# Side-chain variation in a minibinder against a bacterial four helix bundle protein

The target is a bacterial four helix bundle protein, possibly one domain of a larger chain. Its binding site is mostly helical, bringing together residues from the beginning, middle and end of the sequence.

Target sequence: MRNYRDLVVWQKSMVLVTNVYSITRLLPKEELYGLVSQIRRSAVSIPSNIAEGYGRYSTNDYVRFLQIAIGSLYELQTQLEICLNLGYLSKEHFEKIYEQSREIERMLSSLIKKVGNCLGT

Starting minibinder, 89 residues: DMLLFKILINFLDDYEYKKSEGLATEKETKKLDKMMDKMVETGRKIKQSKNPKPYEKELFKLLKEFNKEMKKVYDVDYEEYLQEYLDSQ

Here is the predicted structure of the unmutated complex.
């Protein structure tokens, strides 16, 4: 059996992390231990939880970790919008990374729904 | 059987991506969506049943049928996953 690396949603989440690290270099140095740290933690959590859920022996655990991953995605989206509103990110940079996150959100939502249907929830 | 369920997850994950690329016709997508829904419902029956083996056999048959249709519509082939399940039996 192949592992979580075969999942497209994991692969796209890994690309999102790289892009988040890149754009957070644009934030003021004063935010290094503030918003930059928080944003990067939220971003890393997404593929980390996808991978952990896939490694579990139970479908209930799988759904639970996907729910944690999408929660981290919402947190990231909020933090990036705060950066836009503070003027730390241009609208162009924000919209590009935000749309990447929306694609992952749609994929996670579908997985949570379909796997949840297998559980009868 | 967790292996069969992981195969379903991989099919669902890849199908959702391929669907988002928008290369299939509406008719083709509707057929694949119905096939996916039937696989998910069969997975539910496996979870709910005291005797899951007939449903596991049915799910595997449905996964083979889905792979054949994905090959036709998207030129992808998941035979490696299906063979892994057969080897585990």
């Amino acid at each position: 059996m192949r592992n979580y690396r075969d999942l497209v949603v994991w692969q796209k989440s890994m690309v999102l992390v790289t892009n988040v690290y890149s754009i957070t270099r644009l934030l003021p140095k004063e935010e290094l231990y503030g918003l930059v740290s928080q944003i990067r933690r939220s971003a890393v959590s997404i593929p980390s939880n996808i991978a952990e859920g896939y490694g579990r022996y139970s479908t209930n655990d799988y759904v639970r970790f996907l729910q944690i991953a999408i929660g981290s995605l919402y947190e990231l989206q909020t933090q990036l919008e705060i950066c836009l509103n503070l003027g730390y990110l241009s609208k162009e940079h924000f919209e590009k990374i935000y749309e990447q996150s929306r694609e992952i959100e749609r994929m996670l939502s579908s997985l949570i729904k379909k796997v949840g249907n297998c559980l009868g929830t | 059987d967790m292996l069969l369920f992981k195969i379903l997850i991989n099919f669902l994950d890849d199908y959702e991506y391929k669907k988002s690329e928008g290369l299939a016709t509406e008719k083709e997508t509707k057929k694949l969506d119905k096939m996916m829904d039937k696989m998910v419902e069969t997975g539910r029956k496996i979870k709910q049943s005291k005797n899951p083996k007939p449903y596991e056999k049915e799910l595997f048959k449905l996964l083979k049928e889905f792979n054949k249709e994905m090959k036709k519509v998207y030129d992808v082939d998941y035979e490696e996953y299906l063979q892994e399940y057969l080897d585990s039996q």

Binder helix 1 lies across the site, meeting target Val8, Tyr54, Tyr62 and Leu111. Helix 2 covers the region around target Lys114 and Cys118, and helix 4 reaches target Met1 and Arg2.

Each trial mutates the template, meaning the best binder so far. All structures and shifts in binding are computed, and none has been checked by experiment.

## Methionine in place of Ile9

With methionine at this helix 1 position, predicted affinity falls. Isoleucine rests against target Tyr54 and Tyr62, whereas methionine meets Tyr62 and Val115. Its flexible, unbranched chain may fit this hydrophobic surface less well, and the template keeps isoleucine.

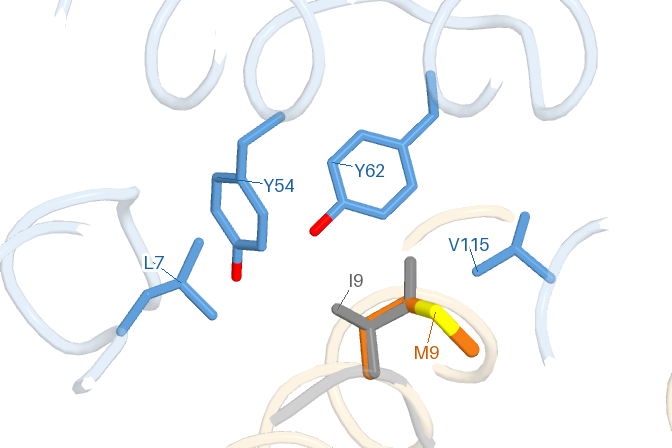
Methionine (orange, the new side chain) in place of Ile9 (gray, the old), with target Leu7, Tyr54, Tyr62 and Val115 (blue). In every panel, a dashed line is a polar contact in that particular model; a bond that most other predictions lack is treated as absent in the text.

## Aspartate in place of Glu16 and alanine in place of Val40

The calculation disfavors this pair. Aspartate preserves the hydrogen bond to target Ser110 and adds a salt bridge with Lys114. Alanine, however, gives up most of valine's packing against target Lys114, Asn117 and Cys118. That loss is a plausible cause, although neither mutation is tested alone.

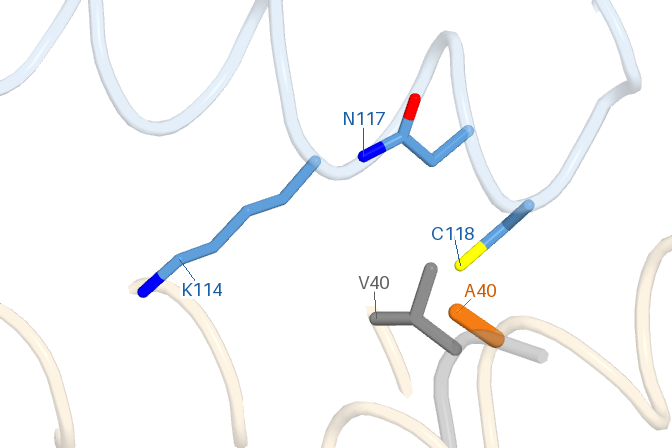
Alanine in place of Val40, with target Lys114, Asn117 and Cys118.

## Leucine in place of Lys6 and methionine in place of Asp13

This variant is far less likely to bind, by the model, and cannot be placed reliably on the target. In the template, Lys6 hydrogen-bonds to the backbone of target Tyr54, and Asp13 to that of target Val8 and Val9. Hydrophobic side chains presumably cannot replace these helix 1 anchors.

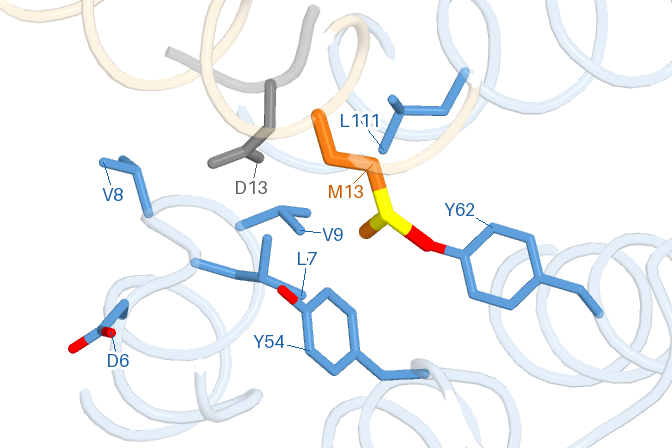
Methionine in place of Asp13, with target Leu7, Val8 and Val9.

## Tyrosine in place of Leu8 and phenylalanine in place of Glu84

Predicted affinity is lower with these two aromatic residues. Tyrosine packs against target Cys118, which leucine only grazes, while phenylalanine loses glutamate's packing and backbone hydrogen bond with target Met1. The salt bridge to target Lys114 also passes from binder Asp37 to Glu16. The cost cannot be assigned to either mutation.

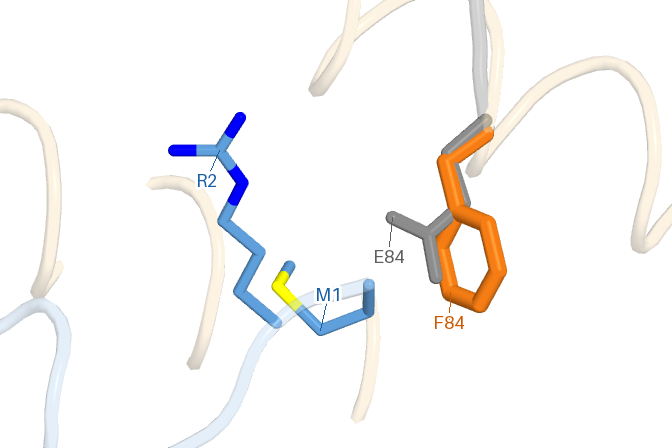
Phenylalanine in place of Glu84, with target Met1 and Arg2.

## Valine in place of Tyr17

Valine here is disfavored by the calculation. The helix 1 tyrosine spans target Val8 and Lys12; valine keeps Val8 but exchanges Lys12 for Met107. Binder Glu80 also loses its salt bridge with target Arg2. The ring's greater reach may suit this position.

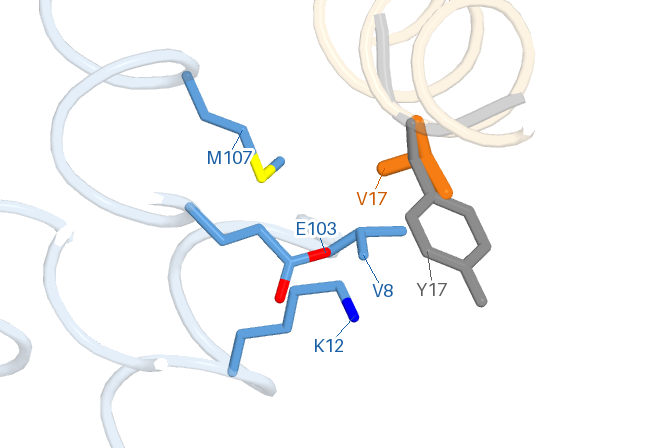
Valine in place of Tyr17, with target Val8, Lys12 and Met107.

## Methionine in place of Leu12 and aspartate in place of Glu84

Predicted affinity rises with this pair, which enters the template. Methionine, like leucine, lies against target Leu111 and Lys114, while aspartate leaves target Met1 and only brushes Arg2. Binder Glu16 and Met36 gain packing against target Met107 and Lys114, respectively. Better packing may outweigh two electrostatic costs at target Lys114: the lost salt bridge from binder Asp37 and the approach of positively charged binder Lys19. Neither mutation can be credited alone.

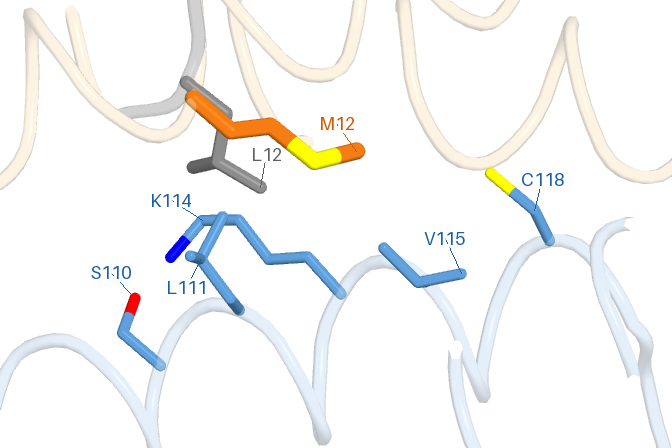
Methionine in place of Leu12, with target Leu111, Lys114 and Val115.

## Phenylalanine in place of Lys47

Phenylalanine at this helix 2 position leaves predicted affinity about level and is not retained. The ring settles against target Thr59, Cys118 and Leu119, which lysine hardly reaches, but the added contact brings no evident benefit.

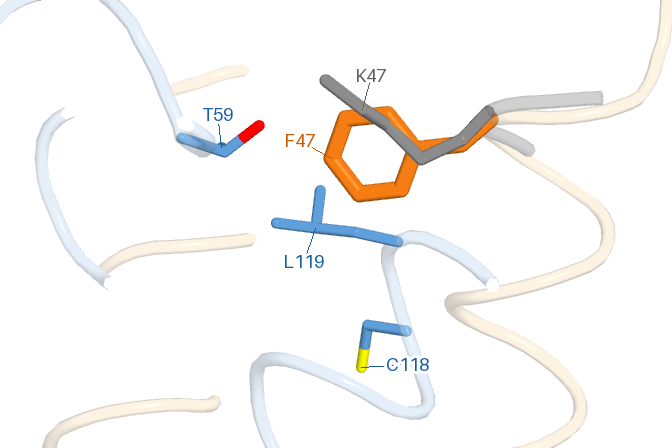
Phenylalanine in place of Lys47, with target Thr59, Cys118 and Leu119.

## Glutamine in place of Glu58

The calculation is essentially indifferent to this glutamine, so the template stands. Neither side chain makes lasting contact with the target from helix 3, which probably explains why the charge matters little.

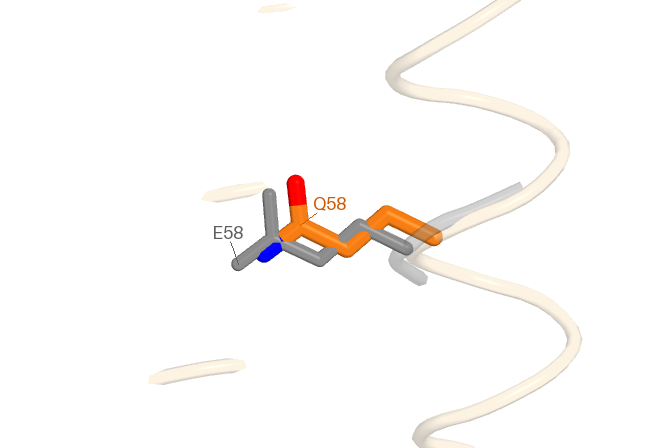
Glutamine in place of Glu58, with no target residue near enough to draw.

## Alanine in place of Leu8 and asparagine in place of Gly43

Predicted affinity falls steeply with these mutations. Alanine loses leucine's faint contact with target Cys118, while asparagine presses against that cysteine from helix 2. Binder Met12 and Glu16 lose their packing with target Leu111 and Met107. A side chain where glycine had none may crowd the interface, though shrinking Leu8 could also contribute.

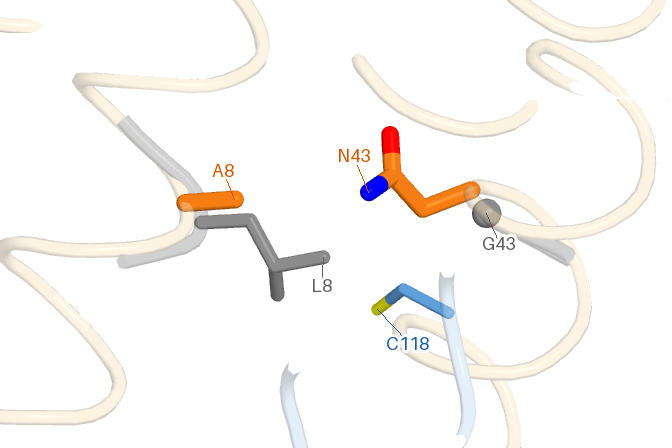
Asparagine in place of Gly43 and alanine in place of Leu8, with target Cys118.

## Tryptophan in place of Asp13

Tryptophan is strongly disfavored by the calculation, which finds no dependable bound arrangement. Aspartate's small carboxylate suits the backbone NH groups of target Val8 and Val9. A bulky indole cannot accept those hydrogen bonds and probably lacks room.

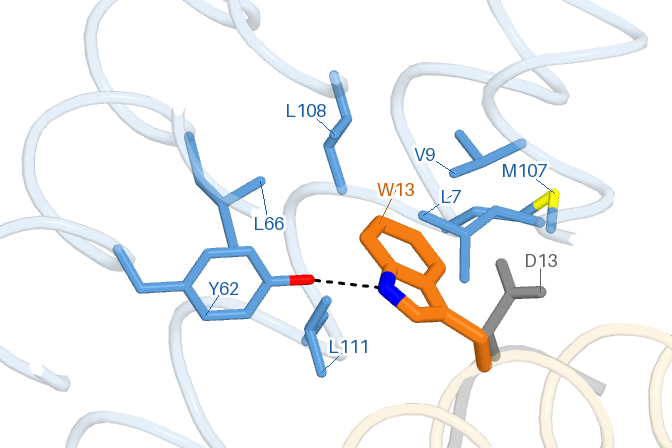
Tryptophan in place of Asp13, with target Leu7, Val9, Tyr62 and Leu111.

## Leucine in place of Arg44

With leucine here, the design is about as likely to bind, by the model, and the template is unchanged. The helix 2 side chain keeps target Cys118 and trades Gly120 for Leu119. The binder shifts, its Phe5 moving from target Cys118 to Tyr57 and Ser58, so gains and losses may cancel.

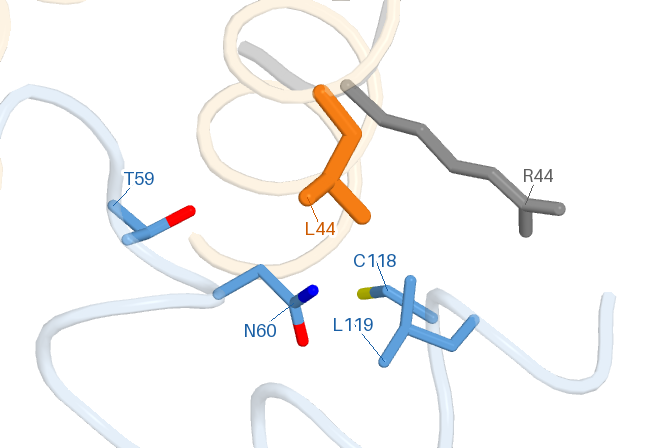
Leucine in place of Arg44, with the old binder overlaid on the new pose beside target Thr59, Cys118 and Leu119.

## Leucine in place of Met2

Predicted affinity hardly moves with this leucine, which is not carried forward. Both residues lie against target Tyr57 from the start of helix 1, suggesting that either hydrophobic chain serves.

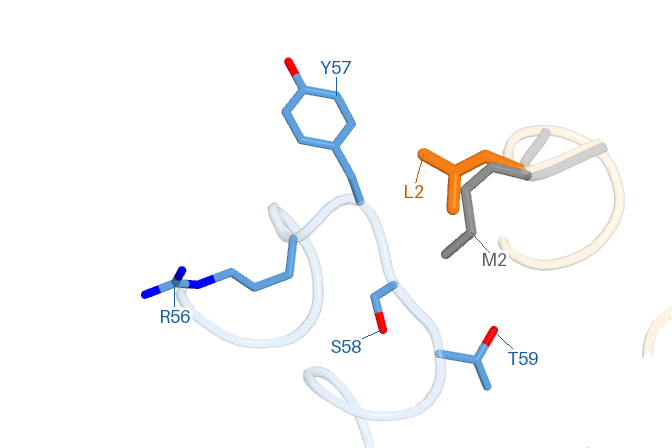
Leucine in place of Met2, with target Tyr57 and Thr59.

## Glutamine in place of Asp14

This glutamine is favored by the calculation and joins the template. Aspartate only skims target Asp6 and Val8, whereas glutamine hydrogen-bonds to the Asp6 backbone. Binder Tyr81 also gains a hydrogen bond to that residue. The longer, neutral amide probably reaches farther while avoiding repulsion between two carboxylates.

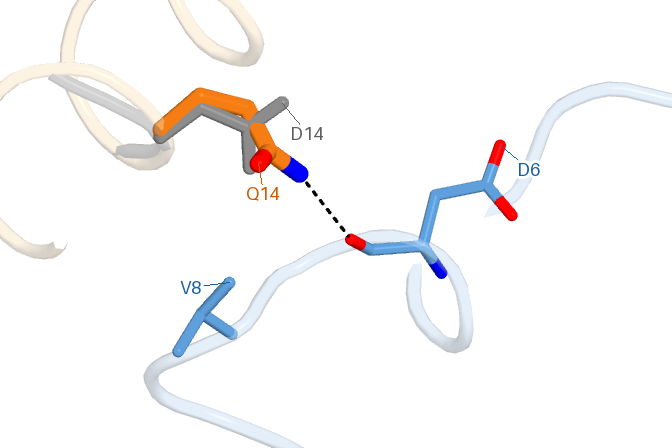
Glutamine in place of Asp14, with target Asp6 and Val8.

## Valine in place of Asp13 and phenylalanine in place of Tyr81

Predicted affinity is far lower for this pair, and the binder's placement becomes uncertain. Valine cannot reproduce aspartate's bonds to the target backbone, and phenylalanine lacks the hydroxyl that bonds to target Asp6. Given the earlier tryptophan trial, losing binder Asp13 may be enough to explain the result.

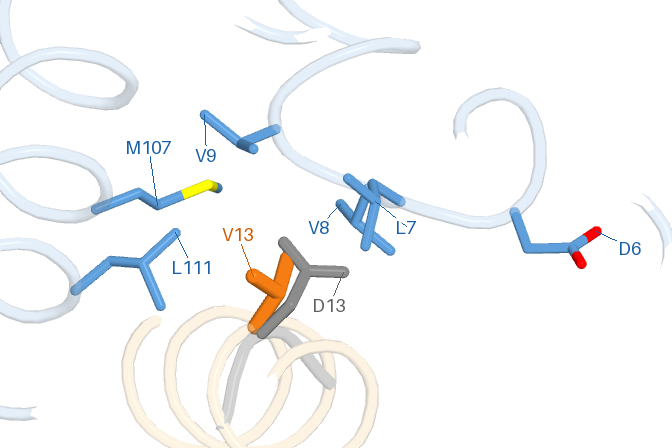
Valine in place of Asp13, with target Leu7, Val8 and Val9.

## Valine in place of Ile9

Valine leaves predicted affinity much the same, and isoleucine stays. It keeps target Tyr62 and loses Tyr54, while binder Phe5 gains contact with the former and binder Lys6 bonds to the latter's backbone. Since methionine also loses target Tyr54, the β-branched shape shared by valine and isoleucine may matter more than that contact.

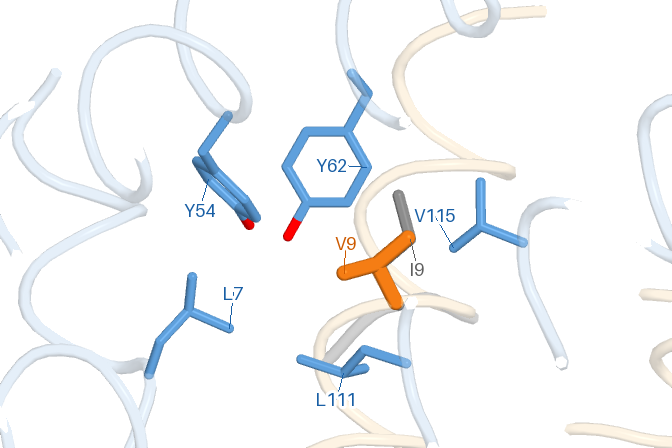
Valine in place of Ile9, with target Tyr54, Tyr62 and Val115.

## Leucine in place of Val40

Leucine makes the design less likely to bind, by the model. It keeps target Lys114 and Cys118 but exchanges Asn117 for Leu119. Binder Met12 slips from target Leu111 to Val115, and binder Gln14 loses its bond to target Asp6. The extra bulk on helix 2 may displace helix 1.

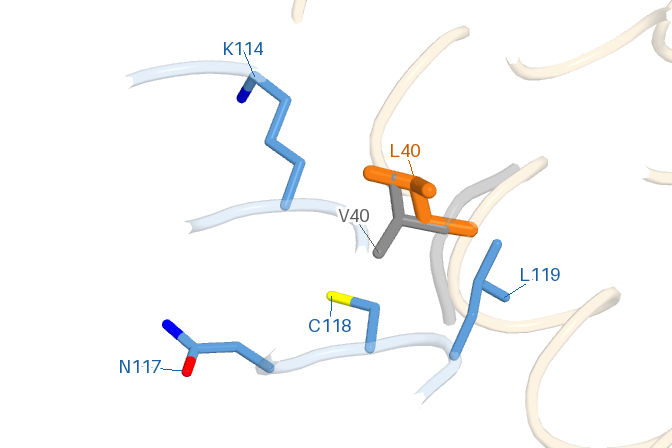
Leucine in place of Val40, with target Lys114, Asn117, Cys118 and Leu119.

## Phenylalanine in place of Asn10

Predicted affinity is higher with this phenylalanine, which is retained. Asparagine's hydrogen bond to target Tyr54 gives way to ring packing against target Asp6, while binder Lys6 gains hydrogen bonds with Tyr54 and binder Met2 regains target Tyr57. The ring may help seat helix 1, with neighbors compensating for the lost bond.

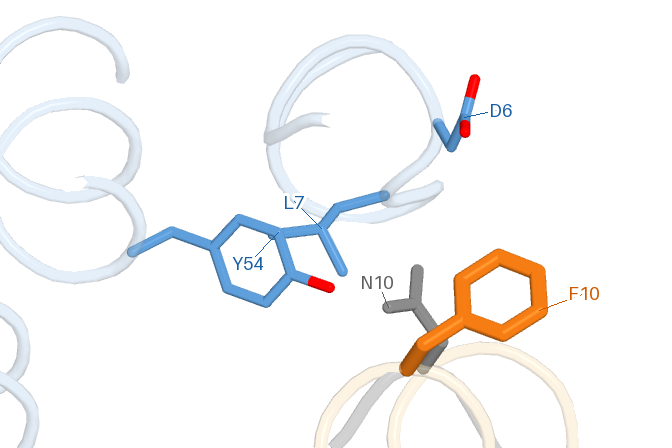
Phenylalanine in place of Asn10, with target Asp6, Leu7 and Tyr54.

## The combined mutations

The best design carries phenylalanine in place of Asn10, methionine in place of Leu12, glutamine in place of Asp14 and aspartate in place of Glu84. Its predicted affinity is far higher than that of the starting binder, and its interface is modelled with confidence.

Final sequence: DMLLFKILIFFMDQYEYKKSEGLATEKETKKLDKMMDKMVETGRKIKQSKNPKPYEKELFKLLKEFNKEMKKVYDVDYEEYLQDYLDSQ

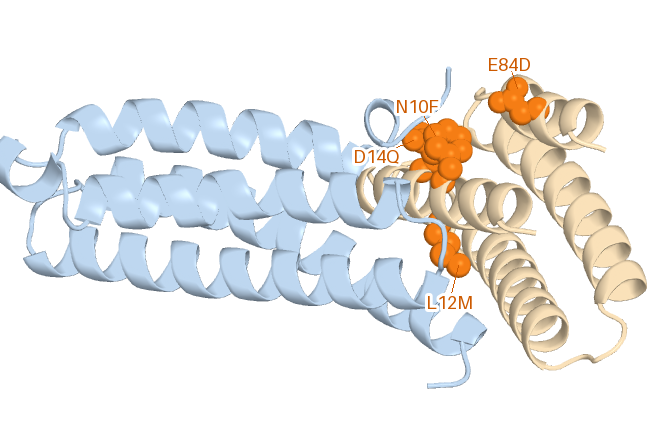
The final complex, with the target pale blue, the binder pale orange and side chains that differ from the start as orange spheres.

The predictions favor an interface carried by binder helix 1 and anchored to the target backbone by Asp13. Around it they favor a β-branched hydrophobic residue at position 9, aromatic rings at 10 and 17, and a neutral amide at 14 beside target Asp6. Methionine at 12, against target Leu111, Lys114 and Val115, is supported only together with aspartate at 84, which in the final model joins binder Glu80 in forming salt bridges with target Arg2. On helix 2, valine appears to be the best-fitting size tried at position 40, while binder positions 2, 44, 47 and 58 tolerate the mutations tested.

The calculation argues most strongly against hydrophobic replacements for Asp13, and against shrinking Leu8 while enlarging Gly43. Added hydrophobic contact does not by itself ensure higher predicted affinity.